A lysine projects from a helix in the middle of this binding site, with a leucine roughly a turn away, putting a positive charge and a greasy patch side by side. The target was a helix-turn-helix transcriptional regulator from Hyphomicrobiales, and the binder was an antibody Fv. All the structures and outcomes here were computed, and none was measured.

Target: MEKHIFAWDNVIMAPIKKPKQKLQRTFLKEWREYHNLSQEAAASSLNVSRTLLSKIENAKSPYTQQLMENAAVAYGCEVPDLIMRNPLDRDTVWSLQEQLKKATPDRRNDILTVVEAMLRPRTGTDG

Starting design: VH: EVQLVESGGGLVQPGGSLRLSCAASGFLISKYEMHWVRQAPGKGLEWVASISASGRYTSYADSVKGRFTISADTSKNTAYLQMNSLRAEDTAVYYCARLLEENDDDDDDDDDDNEDYWGQGTLVTVSS VL: DIQMTQSPSSLSASVGDRVTITCRASQSVLELVAWYQQKPGKAPKLLIYSADTLQSGVPSRFSGSRSGTDFTLTISSLQPEDFATYYCQQDAYYPFTFGQGTKVEIK

Here is the predicted structure of the unmutated complex.
């Protein structure tokens, strides 16, 4: 079977753009709402335009490292919290994490031991 | 119909003051950020100042910071640019504008938010 | 402040030519670059926003693209009404900033 050679000079092709990748949402919007801040107020505090903040909150534009670091300071949390912890959700793992940070070392170790045991998969092959 | 009409331009001596007005119709300035953009004769566009929809937050180009003040009066639906300590390099046509603001909420599609609007411009000449 | 360096400052072209204008941001502005057309004695007119999105009512011969901090406006087949000055603007960070402009003239 012979190779087919396309006559590229005879075909008018627009450059193919890569499709935009679907961005994952963060909790930036929820952290802003938790502090009762408008987009205007938060954008001013984060030193970005309101349009940029709105696009980032709604996953229409990617966030930058500098924005997330500024937001962590402004919202009183850590960068991972902006990505992984919904501050409006009262029954989250992060609420438990805060309680563990307040526990004595002995209590914390006891709780972690129990949690680790409960999370260990049960297998019939144990072996 | 959306319109922006600038007024208050004119001839002023260096060190003088002038207040520009931007009367808006067809929309409420309390809902949109308002901007001033200037263009010196034969030169390019220079962004000058903005005021947020609430009127609480303002930003200025470095070249005018400390001398110019943007404000808004929602009862008159009018934005203002107070220009103090004017210099020869402030000579320009001053445009007020409502620049495009993308609506990023999926549950509300307002076509008016996807347009920019500019006034006709008002000339400020700073000369002895 | 973010500097928008636009090139060329002017160009001469004939009707039907492909025209390319570039703009480089001094740091990342993501995709938040707009392109404006201005004719003498008139206010600017928005052509492109978010780097590559065509404004309603703008002819499809206009297009925008982005590669990192480099932004390009392309006119695929220049028309008589396209002889004007073109500006890029970033609207990601205050102060907003314009490029210096590119005047497109009849050859």
């Amino acid at each position: 079977m012979e190779k087919h050679i396309f006559a590229w000079d005879n075909v008018i092709m627009a450059p193919i753009k890569k499709p935009k990748q679907k961005l994952q949402r963060t909790f930036l919007k929820e952290w802003r709402e938790y502090h009762n801040l408008s987009q205007e107020a938060a954008a001013s505090s984060l030193n970005v335009s309101r349009t940029l903040l709105s696009k980032i909150e709604n996953a229409k534009s990617p966030y930058t490292q500098q924005l997330m670091e500024n937001a962590a300071v402004a919202y009183g949390c850590e960068v991972p919290d902006l990505i992984m912890r919904n501050p409006l959700d009262r029954d989250t793992v992060w609420s438990l994490q805060e309680q563990l940070k307040k526990a004595t070392p002995d209590r914390r170790n006891d709780i972690l031991t129990v949690v680790e045991a409960m999370l260990r998969p049960r297998t019939g092959t144990d072996g | 119909e959306v319109q922006l009409v600038e007024s208050g331009g004119g001839l002023v001596q260096p060190g003088g003051s002038l207040r520009l007005s931007c009367a808006a119709s067809g929309f409420l300035i309390s809902k949109y950020e308002m901007h001033w953009v200037r263009q010196a004769p034969g030169k390019g566009l220079e962004w000058v100042a903005s005021i947020s929809a609430s009127g609480r937050y303002t930003s200025y180009a470095d070249s005018v910071k400390g001398r110019f003040t943007i404000s808004a009066d929602t009862s008159k639906n009018t934005a203002y640019l107070q220009m103090n300590s004017l210099r020869a390099e402030d000579t320009a046509v001053y445009y007020c504008a409502r620049l495009l603001e993308e609506n990023d909420d999926d549950d509300d599609d307002d076509d008016d938010d996807n347009e920019d609007y500019w006034g006709q411009g008002t000339l400020v000449t700073v000369s002895s | 402040d973010i500097q928008m360096t636009q090139s060329p400052s002017s160009l001469s072209a004939s009707v039907g030519d492909r025209v390319t204008i570039t703009c480089r941001a001094s740091q990342s502005v993501l995709e938040l670059v707009a392109w404006y057309q201005q004719k003498p004695g008139k206010a600017p007119k928005l052509l492109i926003y978010s780097a590559d999105t065509l404004q309603s009512g703008v002819p499809s011969r206009f297009s925008g693209s982005r590669s990192g901090t480099d932004f390009t406006l392309t006119i695929s087949s220049l028309q008589p009404e396209d002889f004007a000055t073109y500006y890029c603007q970033q609207d990601a960070y205050y102060p907003f900033t314009f490029g210096q402009g590119t005047k497109v003239e009849i050859k």

Numbering runs sequentially along each chain. Binder residues carry VH or VL, and residues without a prefix are the target's. That central lysine, K55, began in salt bridges with VH E102 and VL E31, while VL L32 lay against both it and L52. To one side, the second VH loop gripped E40, and the third VL loop ran along V48 and S49.

The first variant combined VH S54L with VL L32M, D91E and A92H. VH S54 had hydrogen-bonded to E40, VL L32 had covered L52 and K55, and VL D91 and A92 had made backbone hydrogen bonds to S49. It ranked far worse than the start. No reliable pose emerged, and with so much of the interface altered, no single mutation could be blamed.

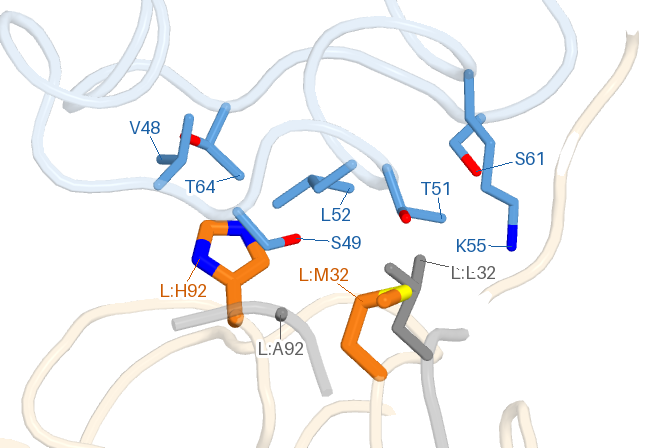
VL L32M and A92H near S49, L52 and K55, with old side chains in gray, new ones in orange and target residues in blue. Only one of the repeated predictions is pictured each time, with dashes for its possible hydrogen bonds; the text follows the consensus of the predictions, so the two can differ.

Next came VH K31H and E102D with VL L30F and E31G. VH K31 had no lasting contact, VL L30 touched T64, both glutamates paired with K55, and VL E31 also hydrogen-bonded to S61. Predicted affinity fell sharply. The binder's placement became uncertain, perhaps because one partner of K55 was shortened just as the other was removed.

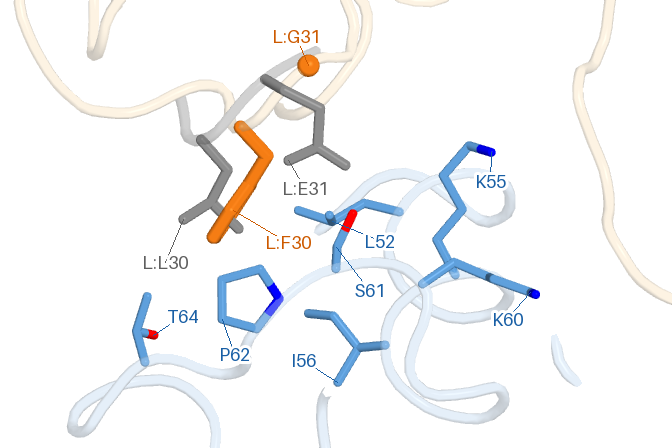
VL L30F and E31G beside L52, K55, S61, P62 and T64.

VL L30F was then tried alone, replacing the leucine that rested on T64. This variant ranked better and became the running best. The phenylalanine reached L52 and P62 as well as T64, suggesting that a broad ring covered this largely nonpolar patch more fully. Elsewhere, VH D105 gained a hydrogen bond to N58, while VH A53 lost its bond to E40 and VL Y94 slipped off V48.

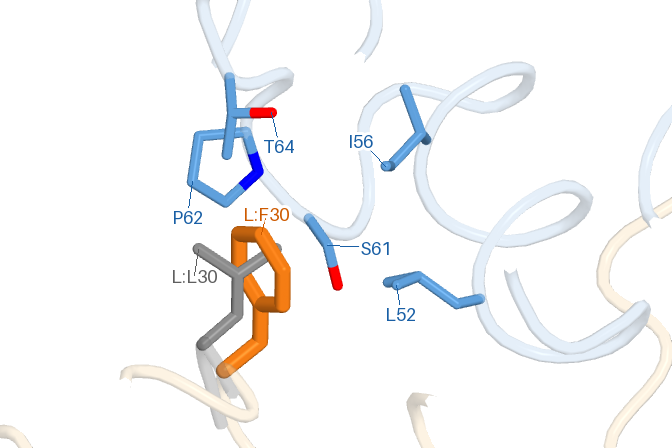
VL L30F with L52, P62 and T64.

On that background, VH N103T joined VL E31R, L32K and F96V. VH N103 had only grazed Q39, R50 and S54. VL E31 bonded to S61, VL L32 lay on L52 and K55, and VL F96 leaned on S49. The result ranked far worse. There was no dependable structure to inspect, though new positive charges near K55 were a plausible source of repulsion.

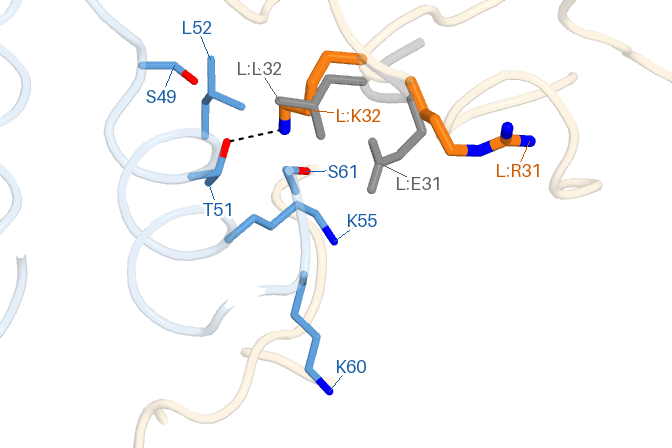
VL L32K and E31R near L52, K55, K60 and S61.

VL Y93R exchanged a tyrosine that nestled against V48 and L52. Predicted affinity dropped steeply, and the complex could no longer be modelled with confidence. An aromatic ring can shield such hydrophobic side chains from water, whereas arginine probably brought a charge that was costly to bury there.

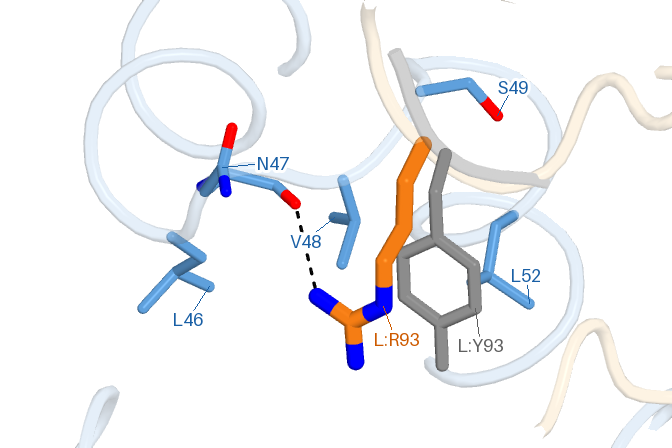
VL Y93R beside V48, S49 and L52.

VL L32N altered the leucine spanning L52 and K55. It ranked far below the running best. The asparagine still touched K55 and even hydrogen-bonded to it, but it let go of L52, and VH D104 lost its contacts with S54, N58 and K60. A new hydrogen bond was apparently poor compensation for nonpolar packing at the center of the site.

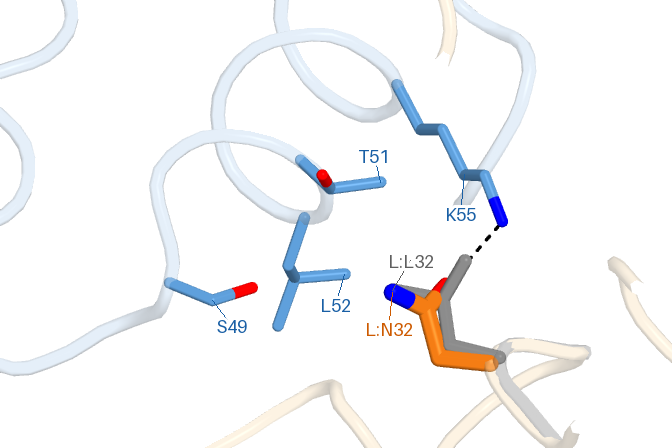
VL L32N near L52 and K55, with the old binder laid onto the new pose.

The following variant made VH S54A, E102D and N103I, along with the reversion VL F30L. VH S54 had held E40 through both backbone and side chain, VH E102 had engaged R50 and K55, VH N103 had been marginal, and VL F30 had covered L52, P62 and T64. Predicted affinity fell a long way.

The alanine kept only the backbone bond, the aspartate kept K55 but lost R50, and the leucine reached only L52. VH D105 also lost a salt bridge to K29. New contacts, including the isoleucine's with R50, T51 and S54, seemingly could not offset these losses. The reversion undid an earlier gain, but its share of the fall was unknown.

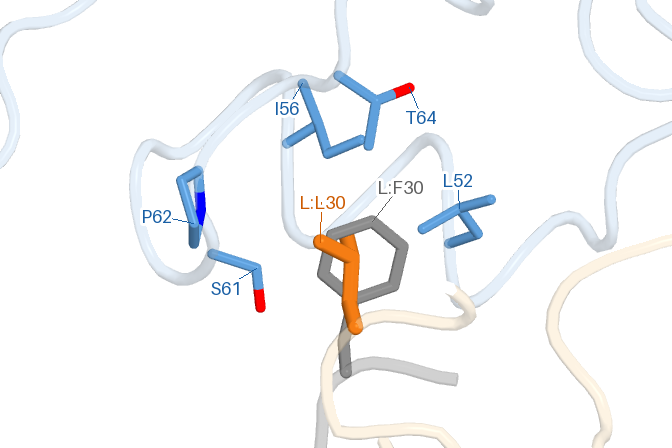
VL F30L with L52, P62 and T64.

VL Y94I replaced a tyrosine that sat against S49. The variant ranked worse. The isoleucine made no persistent contact with the target, although that small change alone did not establish why the design suffered.

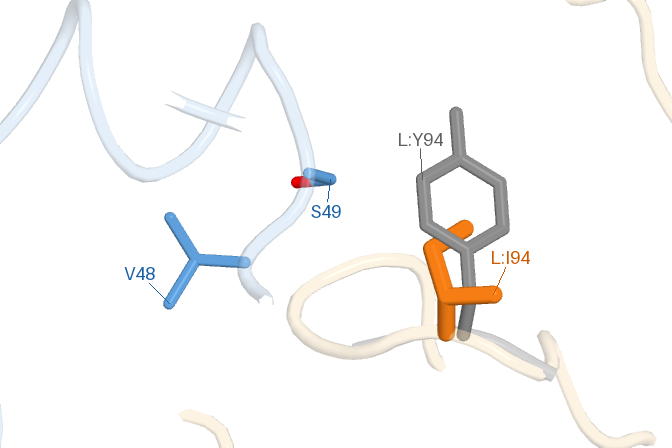
VL Y94I next to V48 and S49.

VH E102N, D104W and D105S were then combined with VL Y93F. VH E102 had bound R50 and K55, VH D104 had contacted S54, K55, N58 and K60, VH D105 had held K29 and N58, and VL Y93 had covered V48 and L52. Predicted affinity plunged, leaving no credible pose. Stripping acids from a loop that faced several lysines was a likely cause, though none of these mutations was tested alone.

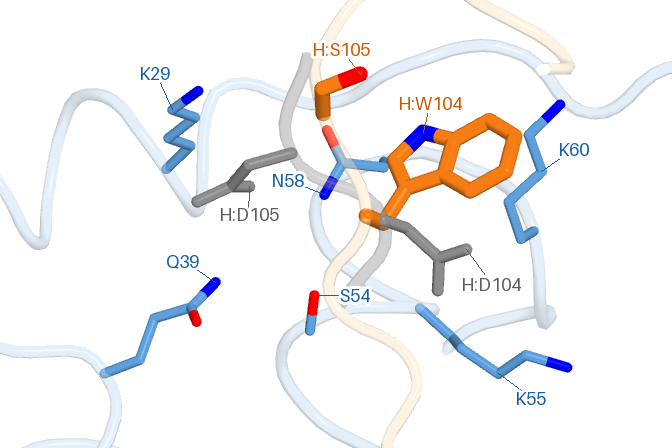
VH D104W and D105S among K29, S54, K55, N58 and K60.

VL Y94D returned to the tyrosine beside S49. This one ranked far worse. The aspartate found no stable partner, and although VH A53 regained E40, VH D104 lost K60 and VH D105 lost N58. Since the fall exceeded that with isoleucine, an unpaired charge near V48 may have carried its own cost.

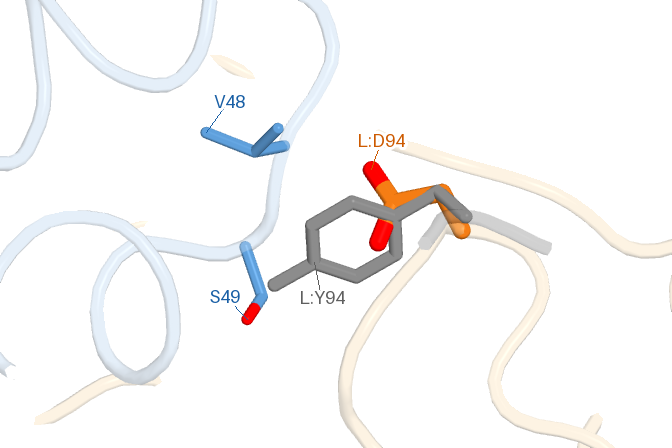
VL Y94D next to V48 and S49.

Another variant brought together VH S54N, R56L and D105N with VL E31I. VH S54 had bonded to E40, which VH R56 merely brushed. VH D105 had paired with K29 and N58, and VL E31 with S61. The ranking dropped far below the running best. The pose was too uncertain to read, but asparagine could not have preserved the salt bridge to K29, which may have contributed.

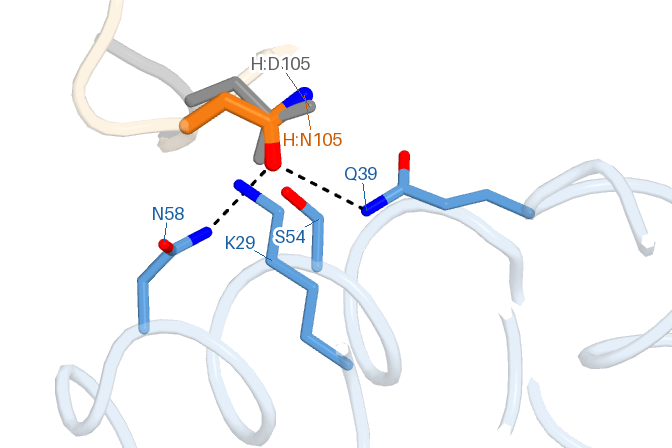
VH D105N near K29, Q39 and N58.

VH D104E came with VL E31D and D91N. VH D104 had a salt bridge to K55, a backbone bond to S54 and contact with N58 and K60. VL E31 bonded to S61, and the backbone of VL D91 to S49. Predicted affinity rose, and the running best took on all three mutations.

The glutamate kept the aspartate's contacts and also packed against S54 and K55. VL N91 retained the backbone bond, while VL D31 had no steady partner. The extra reach at VH 104 was an appealing explanation, but the gain belonged to the set.

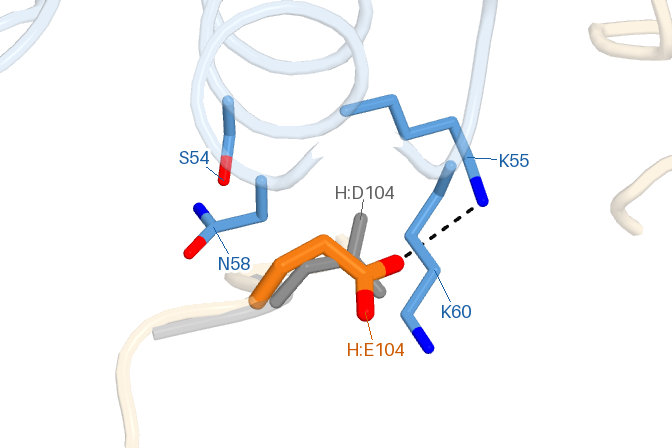
VH D104E with S54, K55, N58 and K60.

Next, VH E101Y and D105Y accompanied VL F30N and L32W. The two acids had formed salt bridges with R50 and K29, respectively. VL F30 had covered L52, P62 and T64, and VL L32 had fitted against T51, L52 and K55. The variant ranked far worse and had no trustworthy pose. Lost charge pairs, a polar residue on a nonpolar patch and crowding by tryptophan were all possible reasons.

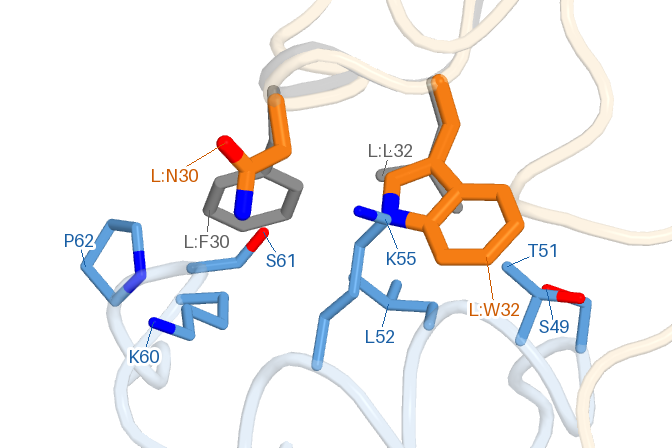
VL L32W and F30N near T51, L52, K55 and P62, with the variant laid onto the earlier design's pose.

VH L28S changed a leucine that had no regular contact with the target. Predicted affinity stayed about level, and the mutation was not kept. The serine made no lasting contact either, as expected for a position outside the interface.

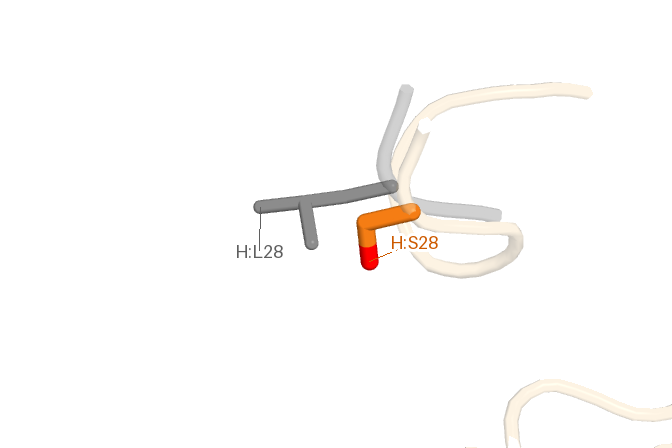
VH L28S, with no target residue close enough to be drawn.

VH D105M replaced the aspartate that paired with K29 and hydrogen-bonded to N58. It ranked worse. The methionine only skimmed R25, K29 and N58, and a new salt bridge from VL D31 to K55 did not make up the difference. This single mutation suggested that the charged, polar pairing at VH 105 mattered.

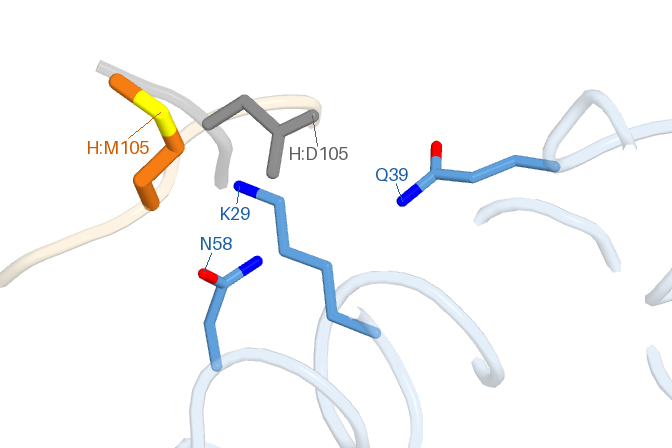
VH D105M near K29, Q39 and N58.

VH S54F, Y57F and E104D were tried with VL L32R. VH S54 had bonded to E40, VH Y57 had lain over E40, A41 and S44, VH E104 had stretched across S54, K55, N58 and K60, and VL L32 had touched T51, L52 and K55. Predicted affinity fell heavily. No clear binding mode remained. Losing the serine hydroxyl and placing arginine beside K55 were both reasonable suspects.

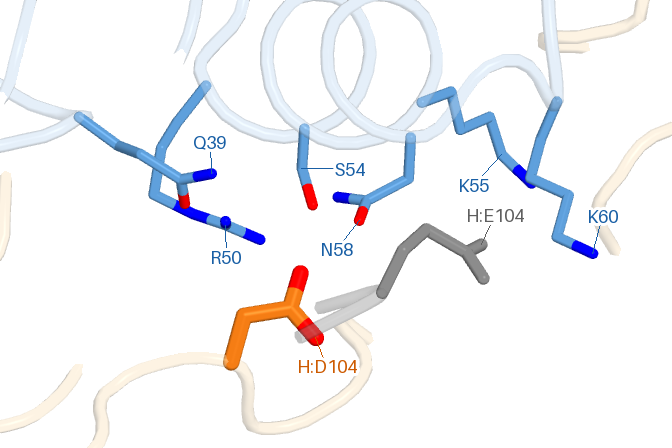
VH E104D near S54, K55, N58 and K60, with the variant laid onto the earlier design's pose.

VH L28S then reappeared with VL V33L, N91L and Y94M. Neither VH L28 nor VL V33 had engaged the target steadily, VL N91 had bonded to S49 through its backbone, and VL Y94 had rested on S49. The variant ranked better, and all four mutations were kept.

VL L91 preserved the backbone bond, while the other new residues made no consistent contact. VH A53 recovered its bond to E40, and VL S50 lost one to K55. These contacts did not explain the improvement, though VL Y94 was evidently replaceable in this setting.

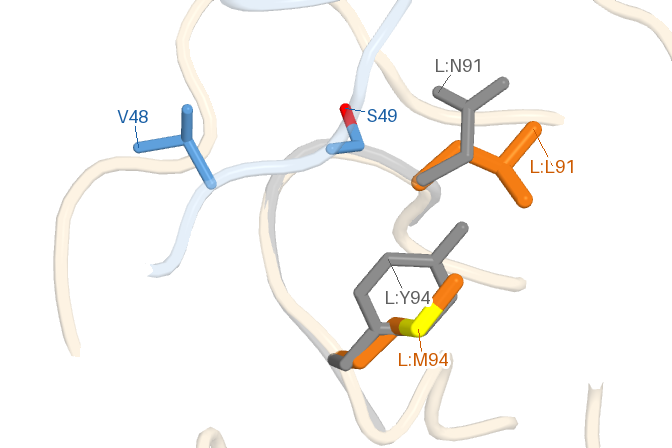
VL N91L and Y94M beside V48 and S49.

That variant was the best overall. It ranked far better than the start and had a confidently predicted interface, carrying VH L28S and D104E with VL L30F, E31D, V33L, D91L and Y94M.

Final design: VH: EVQLVESGGGLVQPGGSLRLSCAASGFSISKYEMHWVRQAPGKGLEWVASISASGRYTSYADSVKGRFTISADTSKNTAYLQMNSLRAEDTAVYYCARLLEENEDDDDDDDDDNEDYWGQGTLVTVSS VL: DIQMTQSPSSLSASVGDRVTITCRASQSVFDLLAWYQQKPGKAPKLLIYSADTLQSGVPSRFSGSRSGTDFTLTISSLQPEDFATYYCQQLAYMPFTFGQGTKVEIK

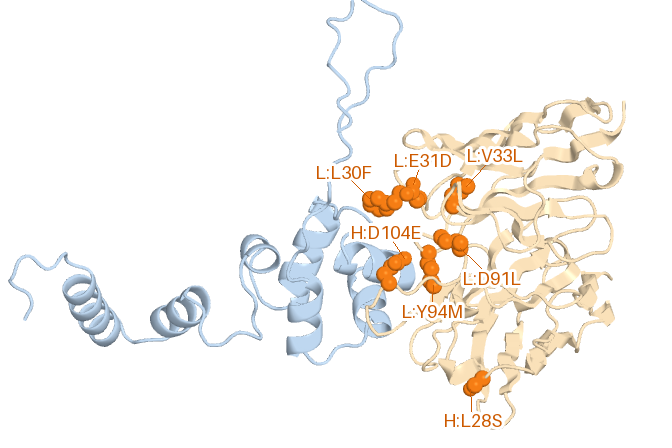
The whole final complex, with the target in pale blue, the binder in pale orange and side chains that differ from the start as orange spheres.

For this target, the predictions favor nonpolar cover around L52: phenylalanine at VL 30 reaching P62 and T64, leucine at VL 32, and an aromatic ring at VL 93 over V48. Alongside it they favor an acidic third VH loop, with VH E101 facing R50, VH E102 and E104 facing K55, and VH D105 facing K29. The best designs also kept VH S52, S54 and Y57 around E40, and VL F96 and the backbone of VL 91 and 92 against S49, where the side chain at VL 91 could vary.

The clearest things to avoid are asparagine at VL 32, arginine at VL 93, aspartate or isoleucine at VL 94, and trading away the acid at VH 105. Positive charges beside K55 also look unfavorable in the models, though they were only tried in combination with other mutations.